Researcher: The target is a nucleotidyltransferase domain-containing protein from Bdellovibrionales.

Target sequence: MGLLRLSKNPVGFDPIVKAKGIVQSIPSKALIRSARIFGSAVSGNMTPDSDLDILLTFDNLNNLELVKNEIFYVIKVDIAIDWIFKIHDDYELNKDIGGVCFEAAHYGKDIL

Starting nanobody binder, numbered sequentially: EVQLVESGGGLVQAGGSLRLSCVASGIIIKGHILAWYRQPPGNERDWVATIYRSLSGEADSVKGRFTVSRDNAKNTLYLQMNSLEPEDTATYYCWDAQEHIWGQGTLVTVSS

Co-folded model of the target and the binder:
């Protein structure tokens, strides 16, 4: 889900480098267990209207909720981001089955 | 106008305790994301702990020894530091995420 505002994908930047920078700007980033970018940013099919797809995992719900709120209140970006937040154990259970966890695990890249 | 002011730093022997305070003026901190950071001599500023409502998180290096808390009636953020080690020597800063403001810092020196 986009947190603050959506914008067109700027032409001429590396989306993986951009996503790494955004994650590194999160104040409590040390609480993030893993971070994966996936979707069109990785497959090379980005258009000006494409979102960055970023999946973050956390050891527990406390850490998930804390970082999620930091992202909502603190992170200001000029590109649309579809954030997915998961408990790491849930991500591990689903990453080889299907859905967004499968896509992030098998077709994504680490950006932490 | 809007200020965060840290206090409570000083010289302490290893194994000792200190409580840092961060008093806010010009804003009401209730409901804000508040954090402690520290800057060891000659190093970058490192995240220590964050509090948001009933949620809190601490860096692994201080987990179990440091506790972040707040007293909304006093408009004050606290950091209780126990079992201090020489590696905890740093200038400690409080930060308000919504206001994007830092305090001036308070020096903690832990002697062996």
């Amino acid at each position: 889900m986009g947190l603050l505002r959506l914008s067109k994908n700027p032409v001429g930047f590396d989306p993986i480098v951009k996503a790494k920078g955004i994650v590194q700007s999160i104040p409590s980033k040390a609480l993030i267990r893993s971070a994966r970018i996936f979707g069109s940013a990785v497959s090379g099919n980005m258009t000006p209207d494409s979102d960055l797809d970023i999946l973050l995992t956390f050891d527990n719900l406390n850490n998930l909720e804390l970082v999620k709120n930091e992202i909502f209140y603190v992170i200001k970006v000029d590109i649309a981001i579809d954030w997915i937040f998961k408990i790491h154990d849930d991500y591990e259970l689903n990453k080889d089955i299907g859905g967004v966890c499968f896509e992030a695990a098998h077709y994504g890249k680490d950006i932490l | 106008e809007v200020q965060l002011v840290e206090s409570g730093g000083g010289l302490v022997q290893a194994g000792g305790s200190l409580r840092l305070s961060c008093v806010a003026s010009g804003i009401i901190i209730k409901g804000h994301i508040l954090a402690w950071y520290r800057q060891p001599p000659g190093n970058e500023r490192d995240w220590v702990a964050t509090i948001y409502r009933s949620l809190s998180g601490e860096a692994d290096s201080v987990k179990g020894r440091f506790t972040v808390s707040r007293d909304n009636a006093k408009n004050t953020l606290y950091l209780q530091m126990n079992s201090l080690e020489p590696e905890d020597t740093a200038t400690y800063y409080c930060w308000d995420a919504q206001e994007h403001i830092w305090g001036q810092g308070t020096l903690v020196t832990v002697s062996s």

Modeller: All structures and binding changes here are computed predictions, and none has been confirmed by measurement.

Researcher: The first variant is I33V/Y52E/S56D. Binder I33 in CDR1 packs against target N69, E70 and Y73. In CDR2, Y52 hydrogen-bonds to target N69 and touches Y73, while S56 makes a backbone hydrogen bond with N62. Would the variant bind any differently?

Modeller: Yes, more weakly by prediction, so the starting design remains the template. The pose shifts, V33 and D56 make no lasting contact, and E52 lies near target E65. Lost packing and charge repulsion probably both contribute.

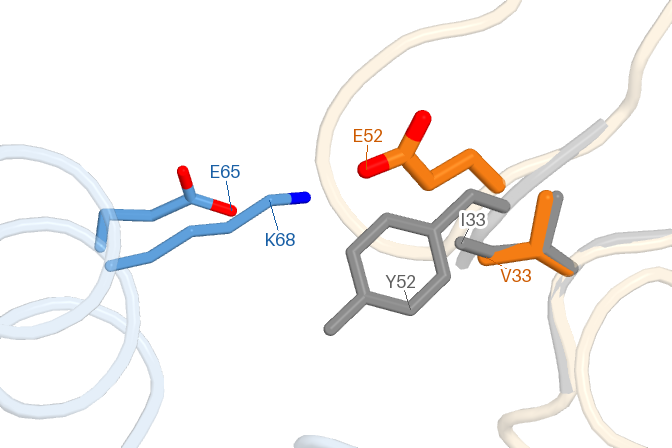
Y52E and I33V near target E65 and K68, with the old binder overlaid on the new pose (old side chains gray, new orange, target blue). Only one of the repeated predictions is pictured each time, with dashes for its possible hydrogen bonds; the text follows the consensus of the predictions, so the two can differ.

Researcher: Binder Q98 in CDR3 rests against target Y73. Does Q98M favour or disfavour binding?

Modeller: It is predicted to favour binding, and becomes the template. M98 still meets Y73, although binder Y52 loses its hydrogen bond to target N69. Nonpolar methionine may suit the aromatic ring better than an amide does.

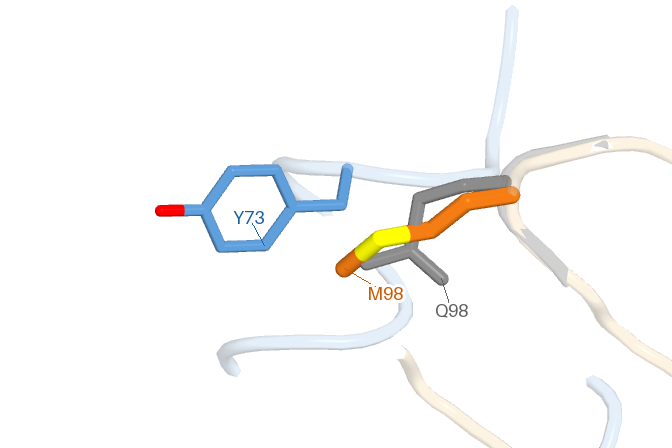
Q98M beside target Y73.

Researcher: Binder I33 now packs on target E70, S56 bonds to N62, and G57 in CDR2 grazes L31 and L66. Is I33L/S56T/G57A expected to enhance or reduce affinity?

Modeller: It is expected to reduce it sharply. L33 meets target N69 and E70, A57 meets L31, and Y52 regains its hydrogen bond. But T56 only brushes L66, losing the N62 bond, while binder W47 leaves target A30 and binder A97 leaves V74. The interface seems to resettle less favourably, with no single edit identifiable as the cause.

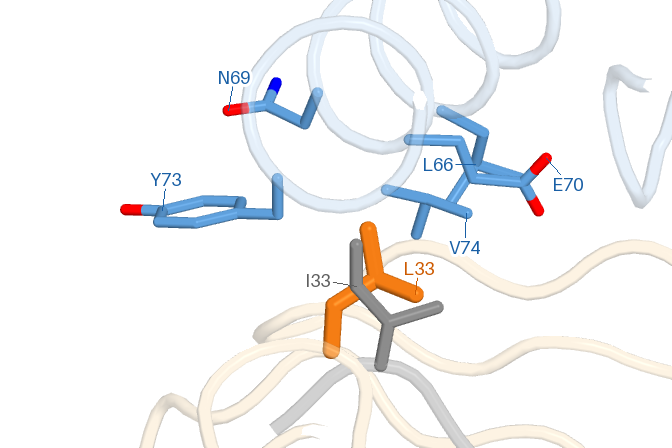
I33L among target L66, N69, E70, Y73 and V74.

Researcher: Binder Y52 lies against target N69, L55 against N62, E65 and L66, and S56 bonds to N62. What is the impact of Y52N/L55M/S56V, all in CDR2?

Modeller: Predicted binding strength falls steeply, and no reliable pose emerges. Losing the ring while reshaping two neighbours may spoil the loop's fit against this target helix.

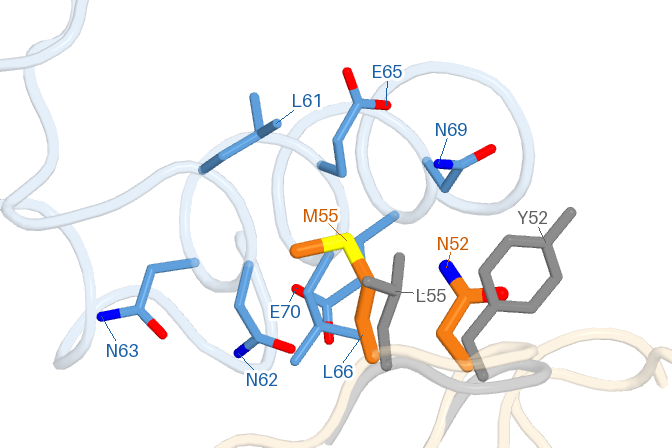
Y52N and L55M overlaid on the earlier pose, near target N62, E65, L66 and N69.

Researcher: Binder T50 in CDR2 hydrogen-bonds to S28 in a target loop and packs against L66. After T50Y, is binding more or less avid?

Modeller: Far less avid, the prediction suggests, with no dependable placement. Tyrosine has a hydroxyl too, but its long ring probably neither fits the space nor positions that group for S28.

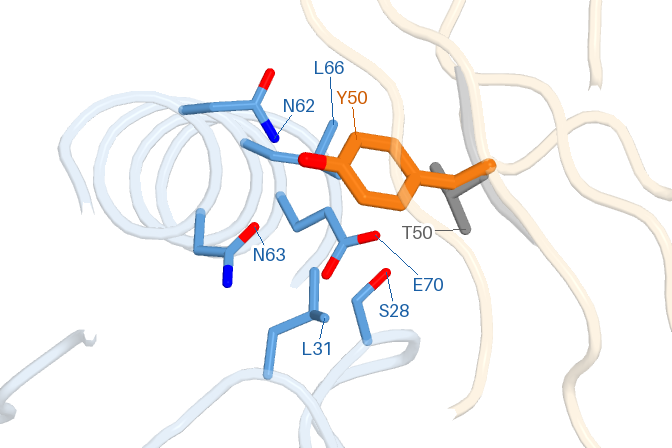
T50Y overlaid on the earlier pose, near target S28, L31 and L66.

Researcher: Binder H100 in CDR3 just brushes target V74. Would H100K bind any differently from the template?

Modeller: No, essentially no differently in the prediction, so H100 stays. K100 hydrogen-bonds to the backbone of V74, but an exposed bond may gain little over bonding with water.

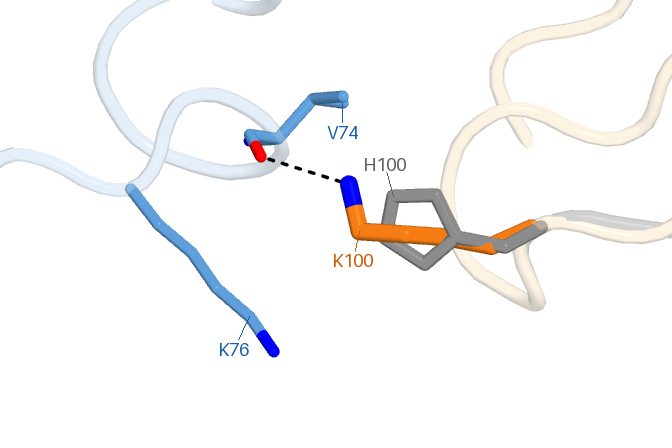
H100K near target V74 and K76.

Researcher: Binder Y52 contacts target N69, L55 contacts N62, E65 and L66, and M98 contacts Y73. Does Y52E/L55Y/M98R favour binding?

Modeller: It strongly disfavours modelled binding, leaving no trustworthy pose. Two packing residues become charged and a third grows bulkier, and any of these could be responsible.

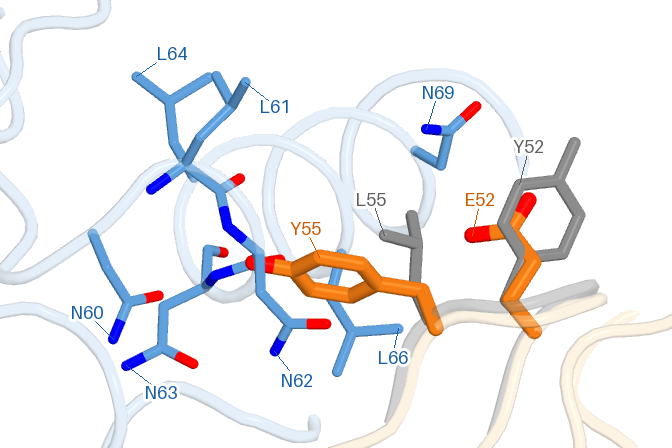
L55Y and Y52E overlaid on the earlier pose, near target N62, L66 and N69.

Researcher: Binder G57 only skims target L31 and L66. Is G57L expected to enhance or reduce affinity?

Modeller: A large reduction is expected, and the binder finds no convincing position. Leucine would suit those nonpolar neighbours chemically, so I suspect there is no room, or that the loop needs glycine's backbone freedom.

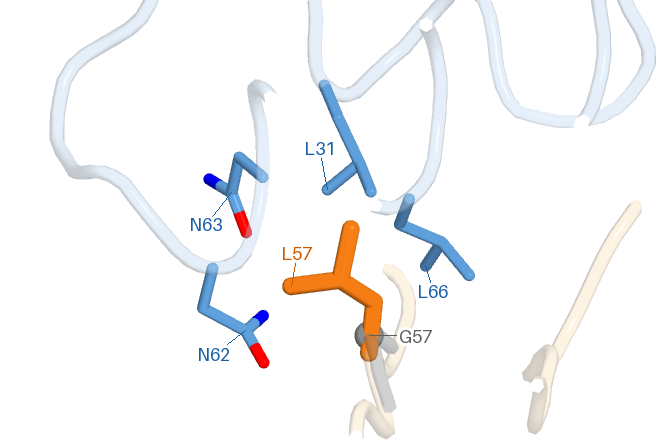
G57L overlaid on the earlier pose, near target L31 and L66.

Researcher: What does I33H do to binding strength, given that binder I33 packs against target E70?

Modeller: Computed strength drops heavily, and the pose becomes uncertain. A flat, polar ring probably cannot reproduce isoleucine's branched, nonpolar fit against the helix.

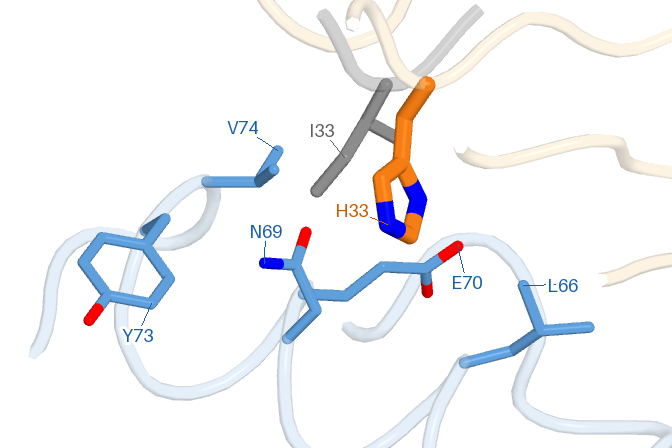
I33H near target N69, E70 and Y73.

Researcher: Back at binder G57, lightly touching target L31 and L66, is binding more or less avid after G57K?

Modeller: Much less avid, as modelled, with no settled pose. Lysine is flexible and charged yet fares like leucine, which suggests that adding a sizeable side chain is itself the problem.

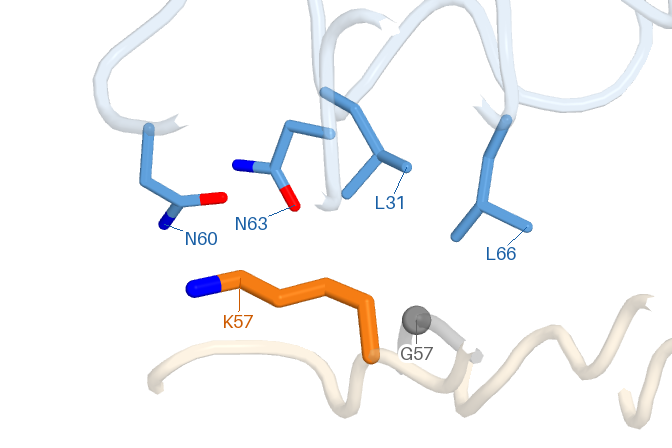
G57K near target L31, N60, N63 and L66.

Researcher: Binder L55 sits against target N62, E65 and L66, S56 bonds to N62, and G57 skims L31 and L66. Would L55Y/S56D/G57L change binding?

Modeller: Yes, it is predicted to be far weaker, without a credible pose. G57L does that alone, so this says little about the other two edits.

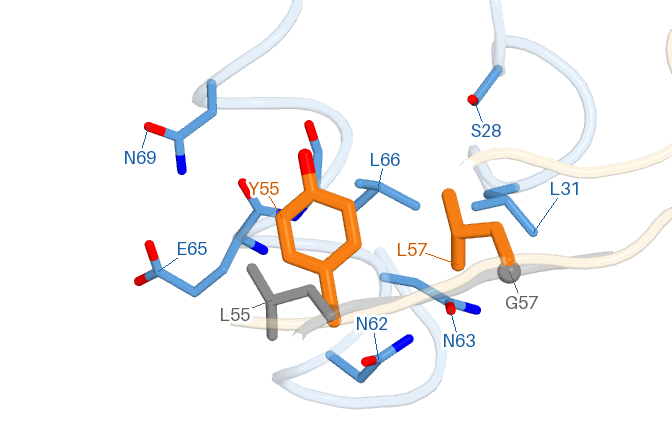
L55Y and G57L overlaid on the earlier pose, near target L31, N62, E65 and L66.

Researcher: Does G57Y favour or disfavour binding, with a ring replacing the binder glycine beside target L31 and L66?

Modeller: It heavily disfavours predicted binding, and no firm pose forms. Aliphatic, charged and aromatic replacements all behave alike, consistent with a tight space or a backbone that needs glycine.

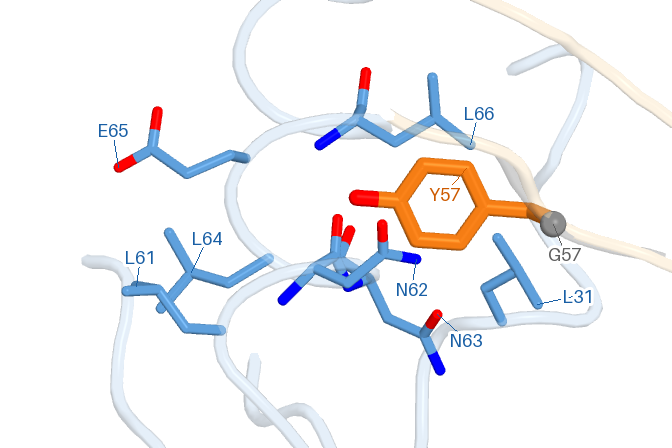
G57Y overlaid on the earlier pose, near target L31, N62 and L66.

Researcher: Binder Y52 packs against target N69 and M98 against Y73, while H100 grazes V74. What is expected of Y52F/M98Q/H100F for affinity?

Modeller: It is expected to be reducing. F52 touches target N69 and Y73, Q98 touches Y73, and F100 packs against V74, so the contacts don't explain the loss. Undoing the helpful Q98M is a plausible cause, though it isn't isolated here.

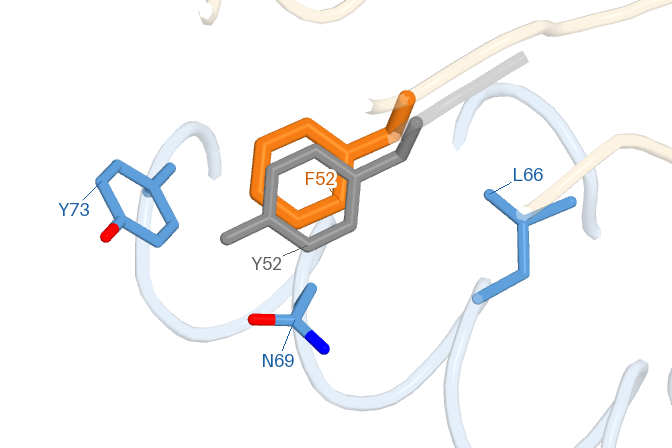
Y52F beside target L66, N69 and Y73.

Researcher: Binder H32 in CDR1 has no consistent target contact, S56 bonds through backbone to target N62, and E58 in CDR2 brushes L31. What is the impact of H32Q/S56T/E58Y?

Modeller: Predicted binding strength increases, and this becomes the template. Q32 still has no steady contact, T56 keeps the N62 bond, and Y58 only brushes L31. These unchanged contacts don't account for the gain, and no one edit can take the credit.

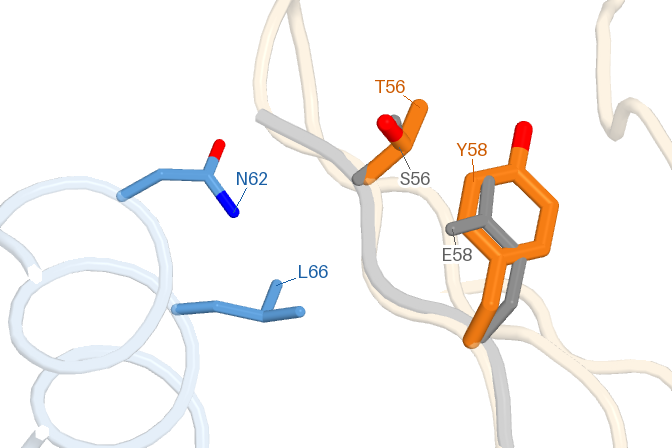
S56T and E58Y with target N62 and L66.

Researcher: In this template, binder I33 packs against target E70 and Y73. Is binding more or less avid after I33M?

Modeller: Far less avid, by prediction. M33 meets target N69 and E70 but loses Y73, and binder W95 replaces A97 against target V74. Since methionine is also nonpolar, isoleucine's particular shape seems to matter, which fits the valine, leucine and histidine variants too.

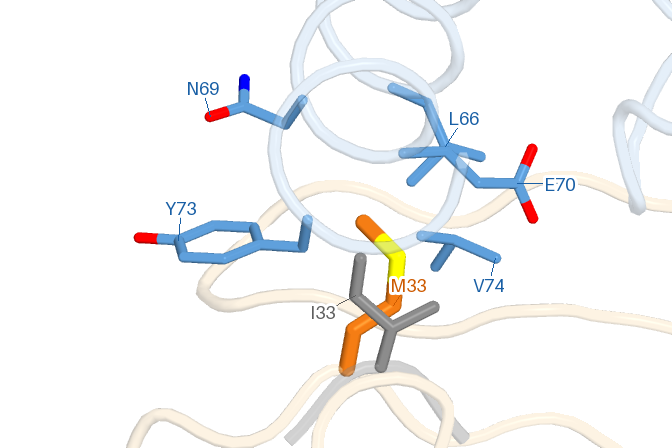
I33M among target L66, N69, E70, Y73 and V74.

Researcher: Binder T50 bonds to target S28 and touches L66, T56 bonds to N62, and Y58 grazes L31. Would T50L/T56I/Y58R bind any differently?

Modeller: Yes, far more weakly as computed, with no reliable pose. Leucine, like tyrosine, is larger than T50, and it lacks a hydroxyl for S28. That may be enough, although the other edits could contribute.

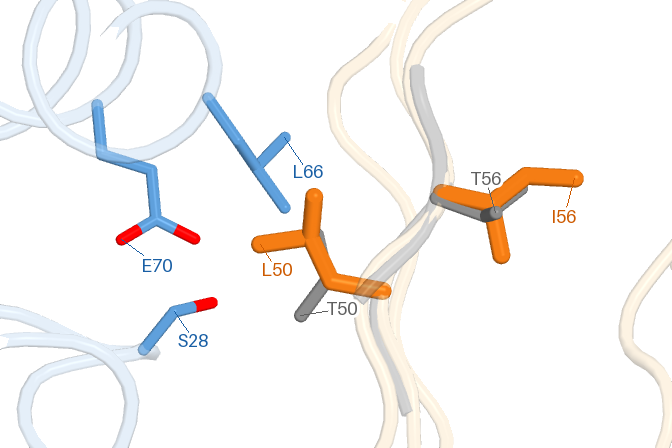
T50L and T56I overlaid on the earlier pose, near target S28, L66 and E70.

Researcher: Binder Q32 has no lasting contact, L55 packs against target N62, E65 and L66, and H100 skims V74. Does Q32H/L55G/H100Y favour or disfavour binding?

Modeller: It greatly disfavours predicted binding, and the placement is uncertain. Removing the L55 side chain is my main suspect, since it has the most packing to lose, but the edits aren't separated.

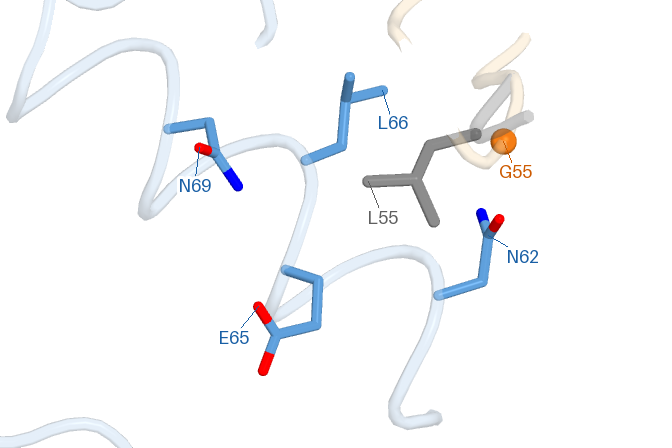
L55G overlaid on the earlier pose, near target N62, E65, L66 and N69.

Researcher: Binder Y52 rests against target N69. Is Y52F alone expected to enhance or reduce affinity?

Modeller: It is expected to do neither, so Y52 stays. F52 packs against target N69 and Y73, suggesting that the hydroxyl is dispensable. That also points toward M98Q or H100F for the earlier loss, although the template has since changed.

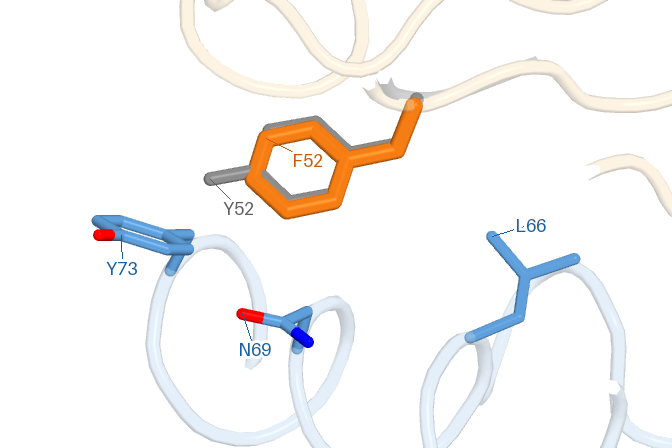
Y52F near target L66, N69 and Y73.

Researcher: Which design is best overall?

Modeller: The template carrying H32Q/S56T/E58Y/Q98M. It has a confidently modelled interface and is predicted to bind far better than the start.

Final sequence: EVQLVESGGGLVQAGGSLRLSCVASGIIIKGQILAWYRQPPGNERDWVATIYRSLTGYADSVKGRFTVSRDNAKNTLYLQMNSLEPEDTATYYCWDAMEHIWGQGTLVTVSS

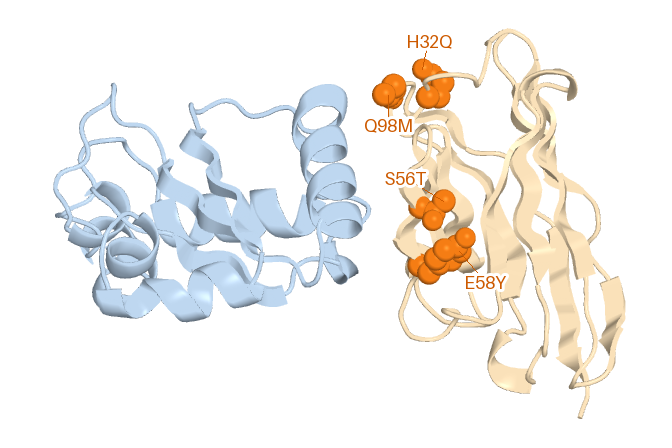
The final complex, with the target pale blue, the binder pale orange and side chains changed from the start as orange spheres.

Researcher: What does this target want from a binder?

Modeller: The predictions favour close-fitting, largely nonpolar side chains along the target's helical surface from N62 to V74. On the binder, that means isoleucine at 33 against target E70 and Y73, an aromatic ring at 52 against N69, and methionine over glutamine at 98 against Y73. Leucine at 55 covers N62, E65 and L66, though it is only ever changed alongside other residues.

They also favour small, hydroxyl-bearing T50 for target S28, glycine at 57, and a backbone hydrogen bond from 56 to target N62, which serine or threonine can supply. Binder Q32, T56 and Y58 help as a set. Binder W47 packs against target S28, A30 and L31, W95 against P27, and A97 against V74, but none of these three is varied.

The predictions argue against bulk at 50 or 57, reshaping 33, and probably an acidic residue at 52 near target E65. Added contacts at 100 bring no evident gain.